Scientist: The target is thioredoxin, and the site combines an exposed strand edge, greasy helical side chains and a polar rim. How does a binder satisfy backbone hydrogen bonds and cover that grease without burying its own polar groups?

Target: MATTRQFSSFSDLLATTDKPLLVDFYADWCGPCRMMAPILEQVKKHLKSEVEVVKIDSERYPQLSSQYHVQALPTLILFHRGREVQRWEGVQPPEVLIDAIRRL

Starting minibinder: SRYRIDLEGEDGKIYTLTFSKDGYSSENPKGLAEYLRKNVKFPEDEDDEFPFIVDIALKMYRYAGLDPMKVKITIHEFDN

Predicted starting complex, target first:
Amino acid sequence: MATTRQFSSFSDLLATTDKPLLVDFYADWCGPCRMMAPILEQVKKHLKSEVEVVKIDSERYPQLSSQYHVQALPTLILFHRGREVQRWEGVQPPEVLIDAIRRL
Amino acid sequence: SRYRIDLEGEDGKIYTLTFSKDGYSSENPKGLAEYLRKNVKFPEDEDDEFPFIVDIALKMYRYAGLDPMKVKITIHEFDN
Repeated sequence: MATTRQFSSFSDLLATTDKPLLVDFYADWCGPCRMMAPILEQVKKHLKSEVEVVKIDSERYPQLSSQYHVQALPTLILFHRGREVQRWEGVQPPEVLIDAIRRL
Repeated sequence: SRYRIDLEGEDGKIYTLTFSKDGYSSENPKGLAEYLRKNVKFPEDEDDEFPFIVDIALKMYRYAGLDPMKVKITIHEFDN
């Protein structure tokens, strides 16, 4: 099957998934951000196909950081069906993220 | 699956990348396909394909020098 989808912007692309979407804004210089990588792997392993996890480099894509009002790193934003439902600043344990996703 | 992503720049120029498990192809933006062939592997797990497509799109915006918040993106997905 072949499908074509057009989006006015990158943010409309992110809204295409029906799954909960967890977005991690990070930077290479951000020490605490590196702690999130293994945590996000645990979240992915636990939830598997129930969640999409996307990482965005805030230095490479400052337009996105600005659009989503990211003021600290790491920032994690949970979207569902194109709407922001929750966000966190700073390192979060996997249980917090998993519980929030499961409540959707 | 096999994908093609098109970006339409404000100057009317079209940037295109085609990619799948079998490789990457692009005339514009220049250098992206070669970088991806060398450094980036198409995911083996279907659950990783959406985040992969998002990452590819971001790289296209960056290599083309385009603003991801302003520039239309078209994604074609083809069955194998």

Colleague: This 80-residue design pairs its fourth strand with target M1 through F7, while its second helix and the following loop lie against target F10 and its neighbors. All structures here are predicted, and calculation alone decides whether a mutation helps, harms or maintains binding.

Scientist: Take Y61R in the binder's second helix, where the tyrosine rests on target F10.

Colleague: It scores far below the starting design, our reference. Arginine still meets F10 and reaches the target's own Y61, but a charged group probably suits this nonpolar spot poorly.

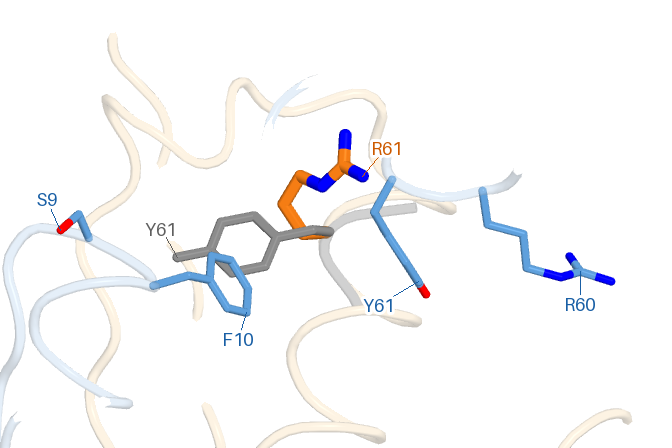
Binder Y61R near target F10 and Y61, with the old side chain gray, the new one orange and target residues blue. The close-ups each come from a single predicted structure, whose polar contacts are dashed; some don't hold up in repeat predictions, and the text doesn't count them.

Scientist: And M69F? That loop methionine touches target Q63, L64 and Q67.

Colleague: The candidate scores level with the reference, so methionine stays. The ring gains target F10 and Y68 but loses Q63, apparently an even trade.

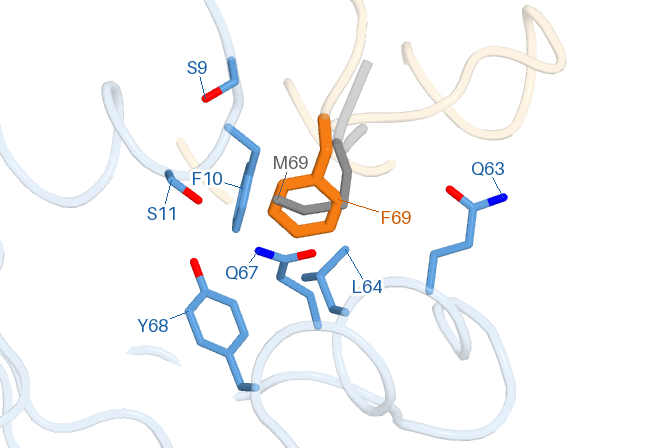
Binder M69F beside target F10, L64, Q67 and Y68.

Scientist: What about R62G, D67F and P68A together? R62 lies against target Y61 and the like-charged R60, D67 touches Q63, and P68 contacts L64 and F10, with a backbone hydrogen bond to the latter.

Colleague: The calculation strongly disfavors them, and no reliable binding arrangement emerges. Adding glycine and removing proline may loosen the helix and loop, though no single mutation can be blamed.

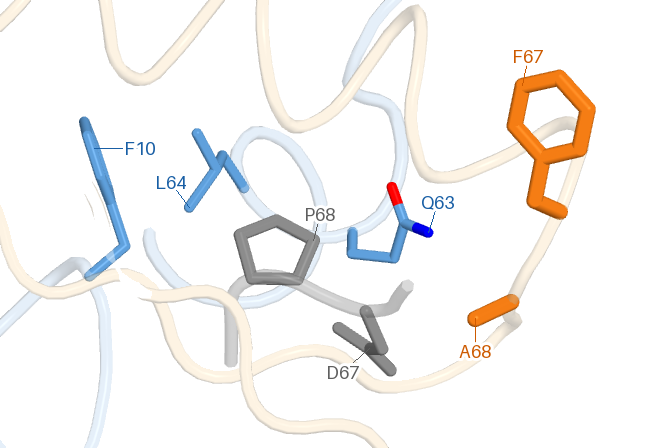
Binder P68A and D67F laid onto the reference pose, near target F10, Q63 and L64.

Scientist: How does V71T fare? This loop valine only grazes target S8 and S9.

Colleague: It is superior by the score and becomes the reference. Threonine merely brushes target F7, S8 and S9, while binder M69 gains target S11. A hydroxyl may suit these polar surroundings, but the contacts explain little.

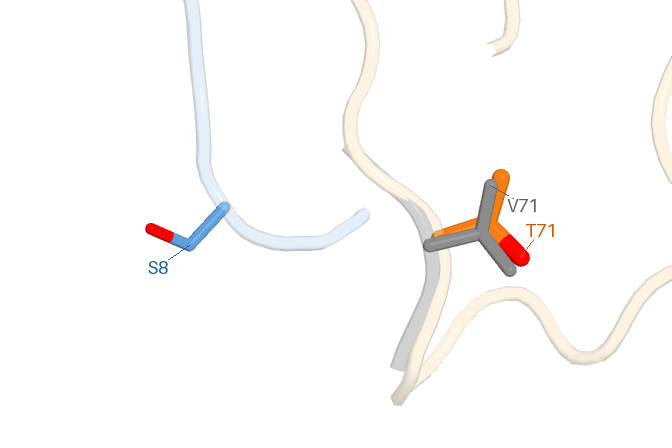
Binder V71T near target S8.

Scientist: Suppose the binder tyrosine on target F10 becomes glutamine, Y61Q.

Colleague: That scores below the reference. Glutamine makes no lasting target contact, suggesting that the ring supplies useful cover for F10.

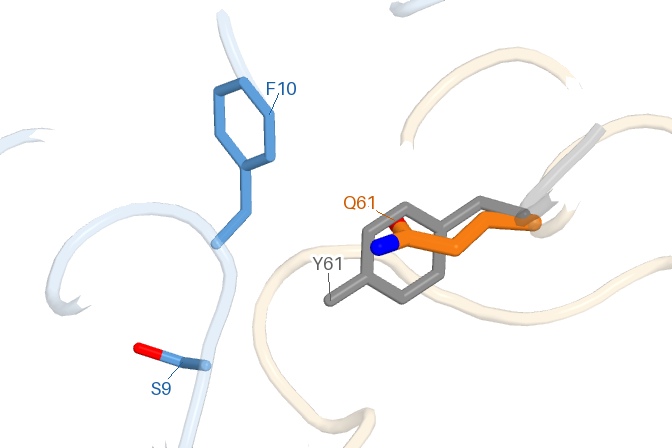
Binder Y61Q near target S9 and F10.

Scientist: Consider D47Q, T71Q and F78M. Binder D47 touches target S49, T71 skims F7 through S9, and F78 rests on A2.

Colleague: This candidate is far inferior by the score. All three replacements make only glancing contact, and binder M69 loses target S11 and Q63. Looser packing at the interface edges is plausible, but the mutations cannot be separated.

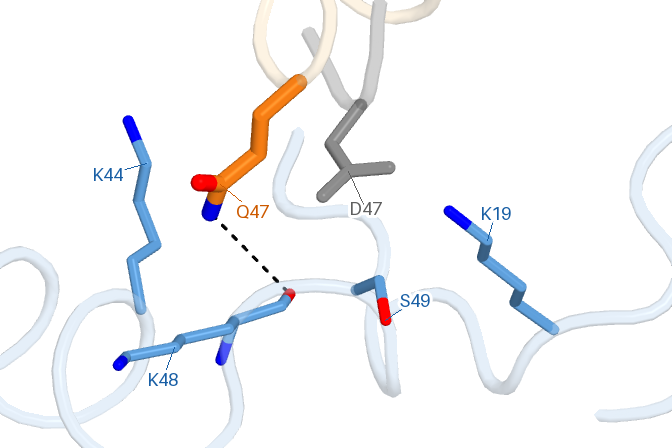
Binder D47Q near target K44, K48 and S49.

Scientist: What does Y61F do to the same binder tyrosine against target F10?

Colleague: The calculation favors it, making it the new reference. The ring stays on F10, and binder F50, P68 and I73 gain target T16, Q63 and L13, respectively. Alongside the arginine and glutamine results, this suggests a preference for an aromatic side chain without a polar tip.

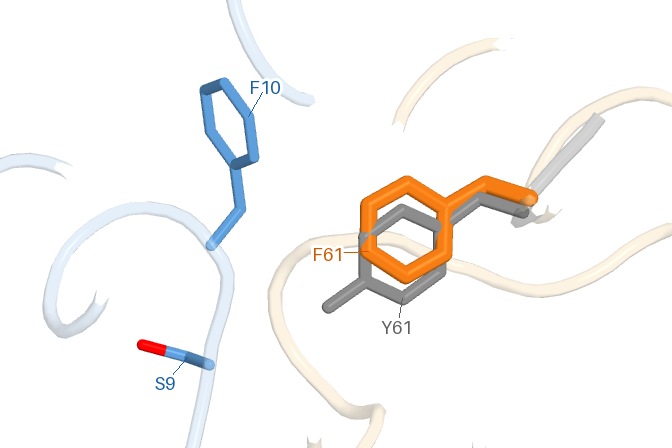
Binder Y61F beside target S9 and F10.

Scientist: Now D48G, R62F and T71I. D48 forms a salt bridge with target K44, R62 meets target R60 and Y61, and T71 lightly touches F7 through S9.

Colleague: Together they score far below the reference. F62 keeps both neighbors without the charge repulsion, and I71 remains peripheral, but the salt bridge disappears. That loss, or glycine destabilizing the helix, could outweigh any relief.

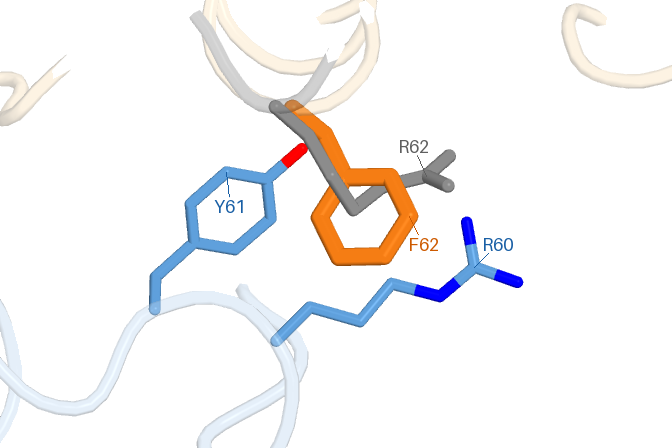
Binder R62F beside target R60 and Y61.

Scientist: And T71V alone, replacing the threonine that skims target F7 through S9?

Colleague: The reversal is disfavored by the calculation, even though valine makes a backbone hydrogen bond with target S9. Threonine stays, for reasons the contacts do not reveal.

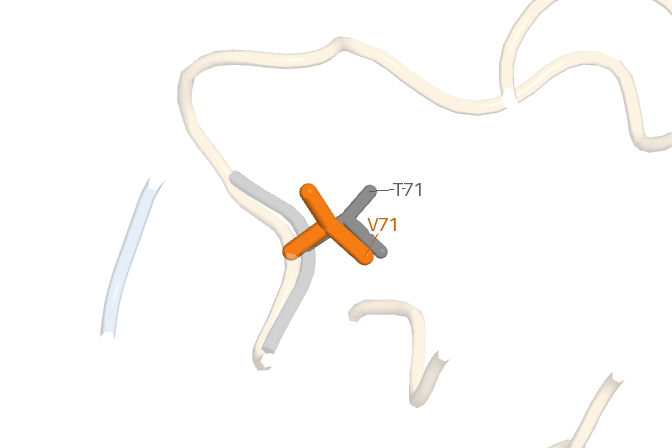
Binder T71V, with no target residue close enough to be drawn.

Scientist: Take T18S, V54T and D79L. Binder T18 has no persistent target contact, V54 touches target F10, L13, L14 and V54, and D79 meets M1 through packing and a backbone hydrogen bond.

Colleague: The candidate scores above the reference and replaces it, carrying all three forward. S18 stays off the interface, T54 retains target F10 and L13, and L79 keeps the backbone bond. Binder F50 gains target L14 and I75 gains L13, so repacking may help, but no mutation earns individual credit.

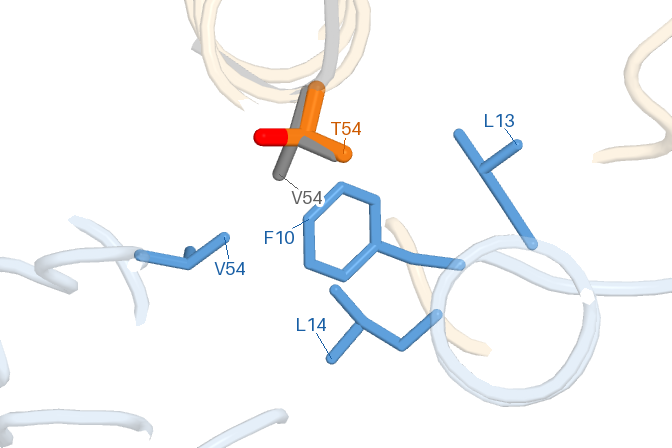
Binder V54T among target F10, L13, L14 and V54.

Scientist: What of F61L, I73N and T74Y? F61 covers target F10, I73 pairs with the F7 backbone and touches F7, S9 and L13, and T74 hydrogen-bonds to Q6.

Colleague: They are heavily disfavored by the calculation, with no dependable complex predicted. Losing the ring, putting an amide among greasy residues or removing the threonine could each contribute.

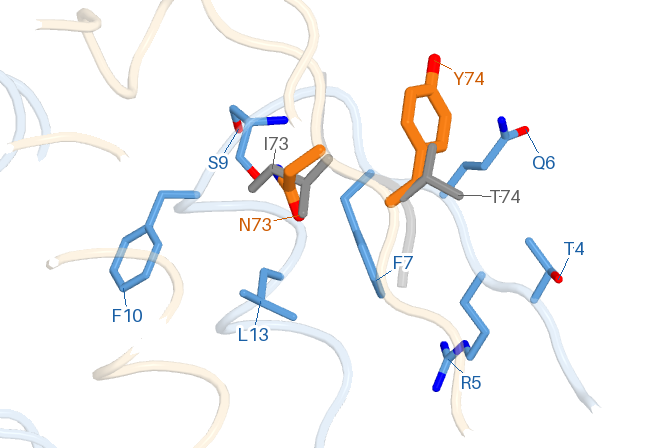
Binder I73N and T74Y laid onto the reference pose, near target Q6, F7 and L13.

Scientist: Then I73K alone, where the isoleucine sits against target F7, S9 and L13?

Colleague: It is greatly inferior by the score, and its placement on the target is uncertain. Burying a charge there probably costs too much, and may disturb the strand pairing.

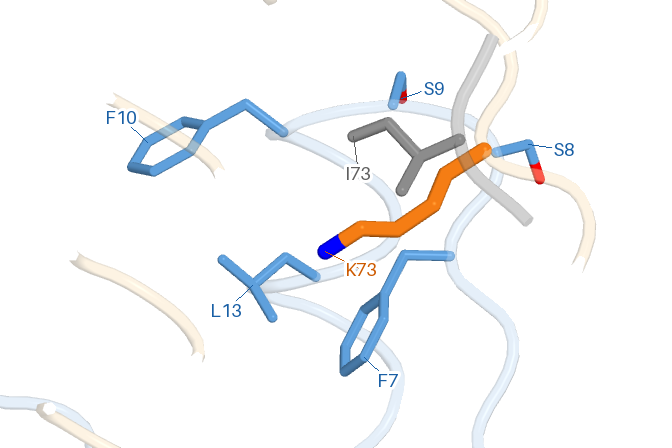
Binder I73K near target F7, S9, F10 and L13.

Scientist: How about F50A? This helix residue spans target L14, T16, T17 and E52.

Colleague: It scores far below the reference. Alanine only grazes E52, so the ring's broad coverage appears to be an anchor.

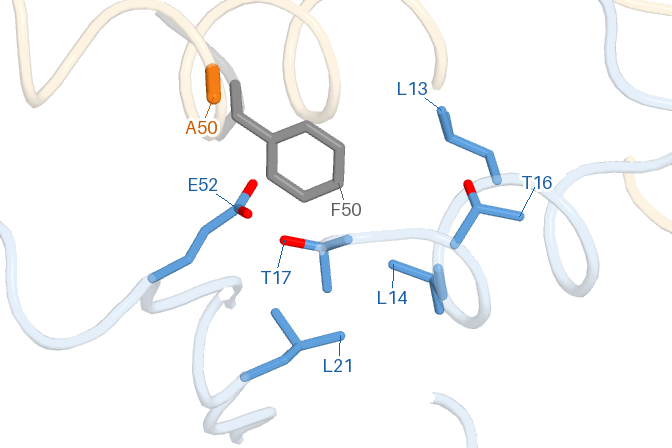
Binder F50A near target L14, T16, T17 and E52.

Scientist: And I73F, again replacing the isoleucine against target F7, S9 and L13?

Colleague: The calculation has no clear preference, so isoleucine remains. Phenylalanine preserves those contacts and the backbone bond, and adds target F10. Given the lysine result, nonpolar character seems to matter more than exact shape.

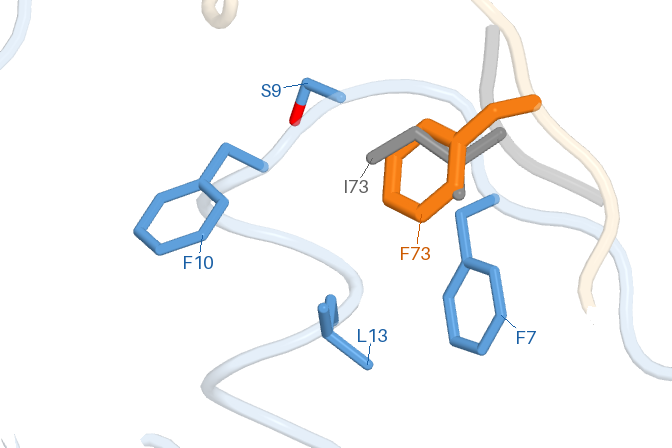
Binder I73F among target F7, S9, F10 and L13.

Scientist: Consider L58F. The leucine contacts target F10 and Y61, and also hydrogen-bonds to that tyrosine through its backbone.

Colleague: By the score it is much inferior. The ring keeps those interactions and adds target I56 and L64, but binder F50 loses target T16 and T17, and T54 loses L13. The extra bulk probably shifts the helix.

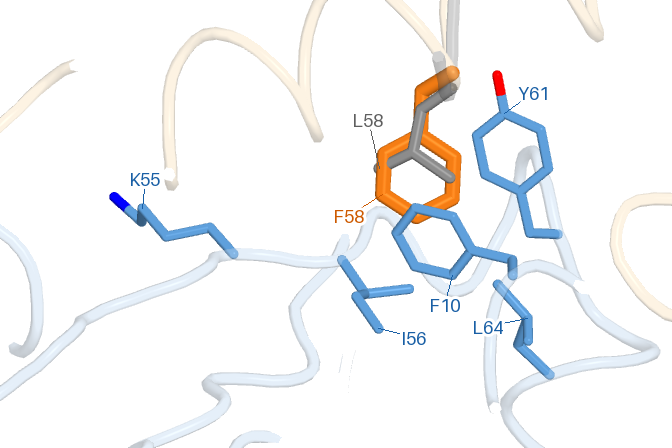
Binder L58F among target F10, I56, Y61 and L64.

Scientist: What about P29L, T54V and T71V? P29 makes no stable target contact, T54 touches target F10 and L13, and T71 brushes F7 through S9.

Colleague: The calculation disfavors this candidate. L29 stays off the interface, binder V54 trades target L13 for L14 and V54, and V71 bonds to the S9 backbone. T71V already scores lower by itself, so this says little about the other two.

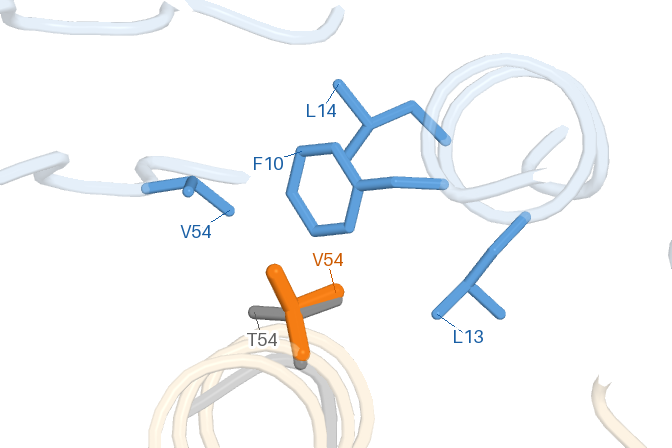
Binder T54V among target F10, L13, L14 and V54.

Scientist: Take M69E, T74R and E77R. M69 touches target S11, Q63, L64 and Q67, T74 hydrogen-bonds to Q6, and E77 pairs with the T3 backbone.

Colleague: It scores about even with the reference, which stands. E69 hydrogen-bonds to S11, R74 touches Q6 without the hydrogen bond, and R77 keeps the backbone pairing. These positions seem to tolerate charge, although gains and losses could be cancelling.

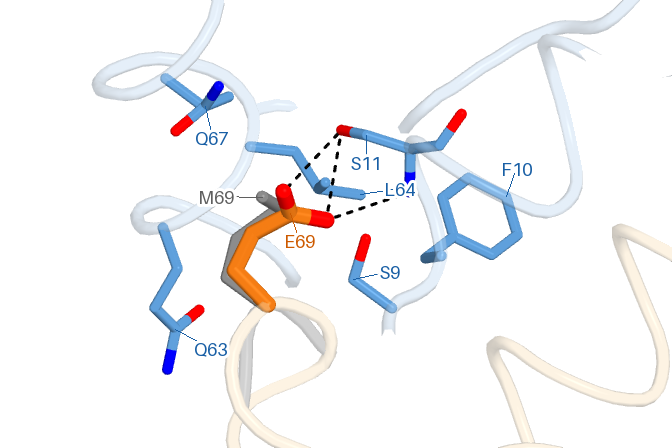
Binder M69E near target S11, Q63, L64 and Q67.

Scientist: And P51A, where the helix proline rests on target V53?

Colleague: That scores below the reference. Alanine only skims target E52, V53 and V54, so proline likely provides a closer fit or useful rigidity.

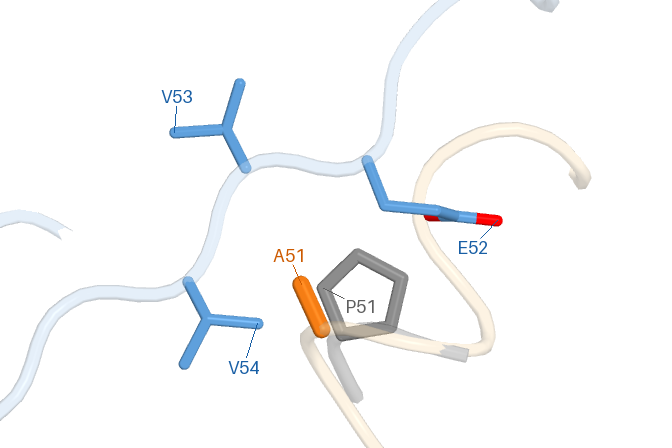
Binder P51A near target E52, V53 and V54.

Scientist: Which design comes out best overall?

Colleague: The reference carrying T18S, V54T, Y61F, V71T and D79L. It scores far above the start and has a confidently predicted interface, though real binding is unknown.

Final design: SRYRIDLEGEDGKIYTLSFSKDGYSSENPKGLAEYLRKNVKFPEDEDDEFPFITDIALKMFRYAGLDPMKTKITIHEFLN

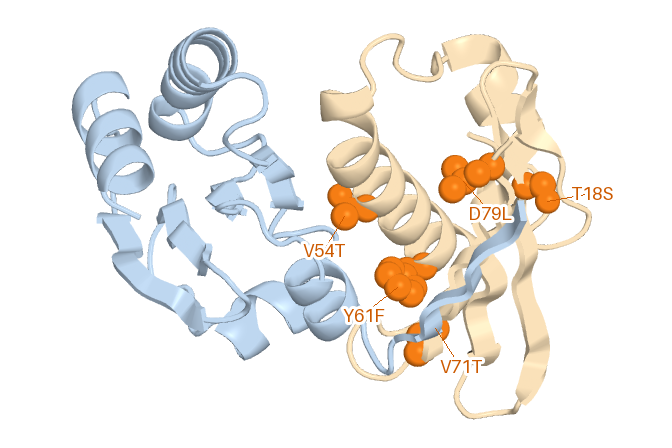
The final complex, with the target pale blue, the binder pale orange and side chains that differ from the start as orange spheres.

Scientist: So what does this target want from a binder?

Colleague: The predictions favor backbone pairing from binder positions 73, 75, 77 and 79 along target F7 to M1, with a nonpolar side chain at 73. On the helix they favor a broad ring at 50, proline at 51, and leucine at 58 with phenylalanine at 61 covering target F10. Threonine is preferred at 71, and is acceptable at 54 alongside its accompanying mutations. Position 69 accommodates varied chemistry. The predictions argue against charge at 61 or 73, glutamine at 61, shrinking 50 or 51 to alanine, and crowding 58 with a ring, even when that reaches more of the target.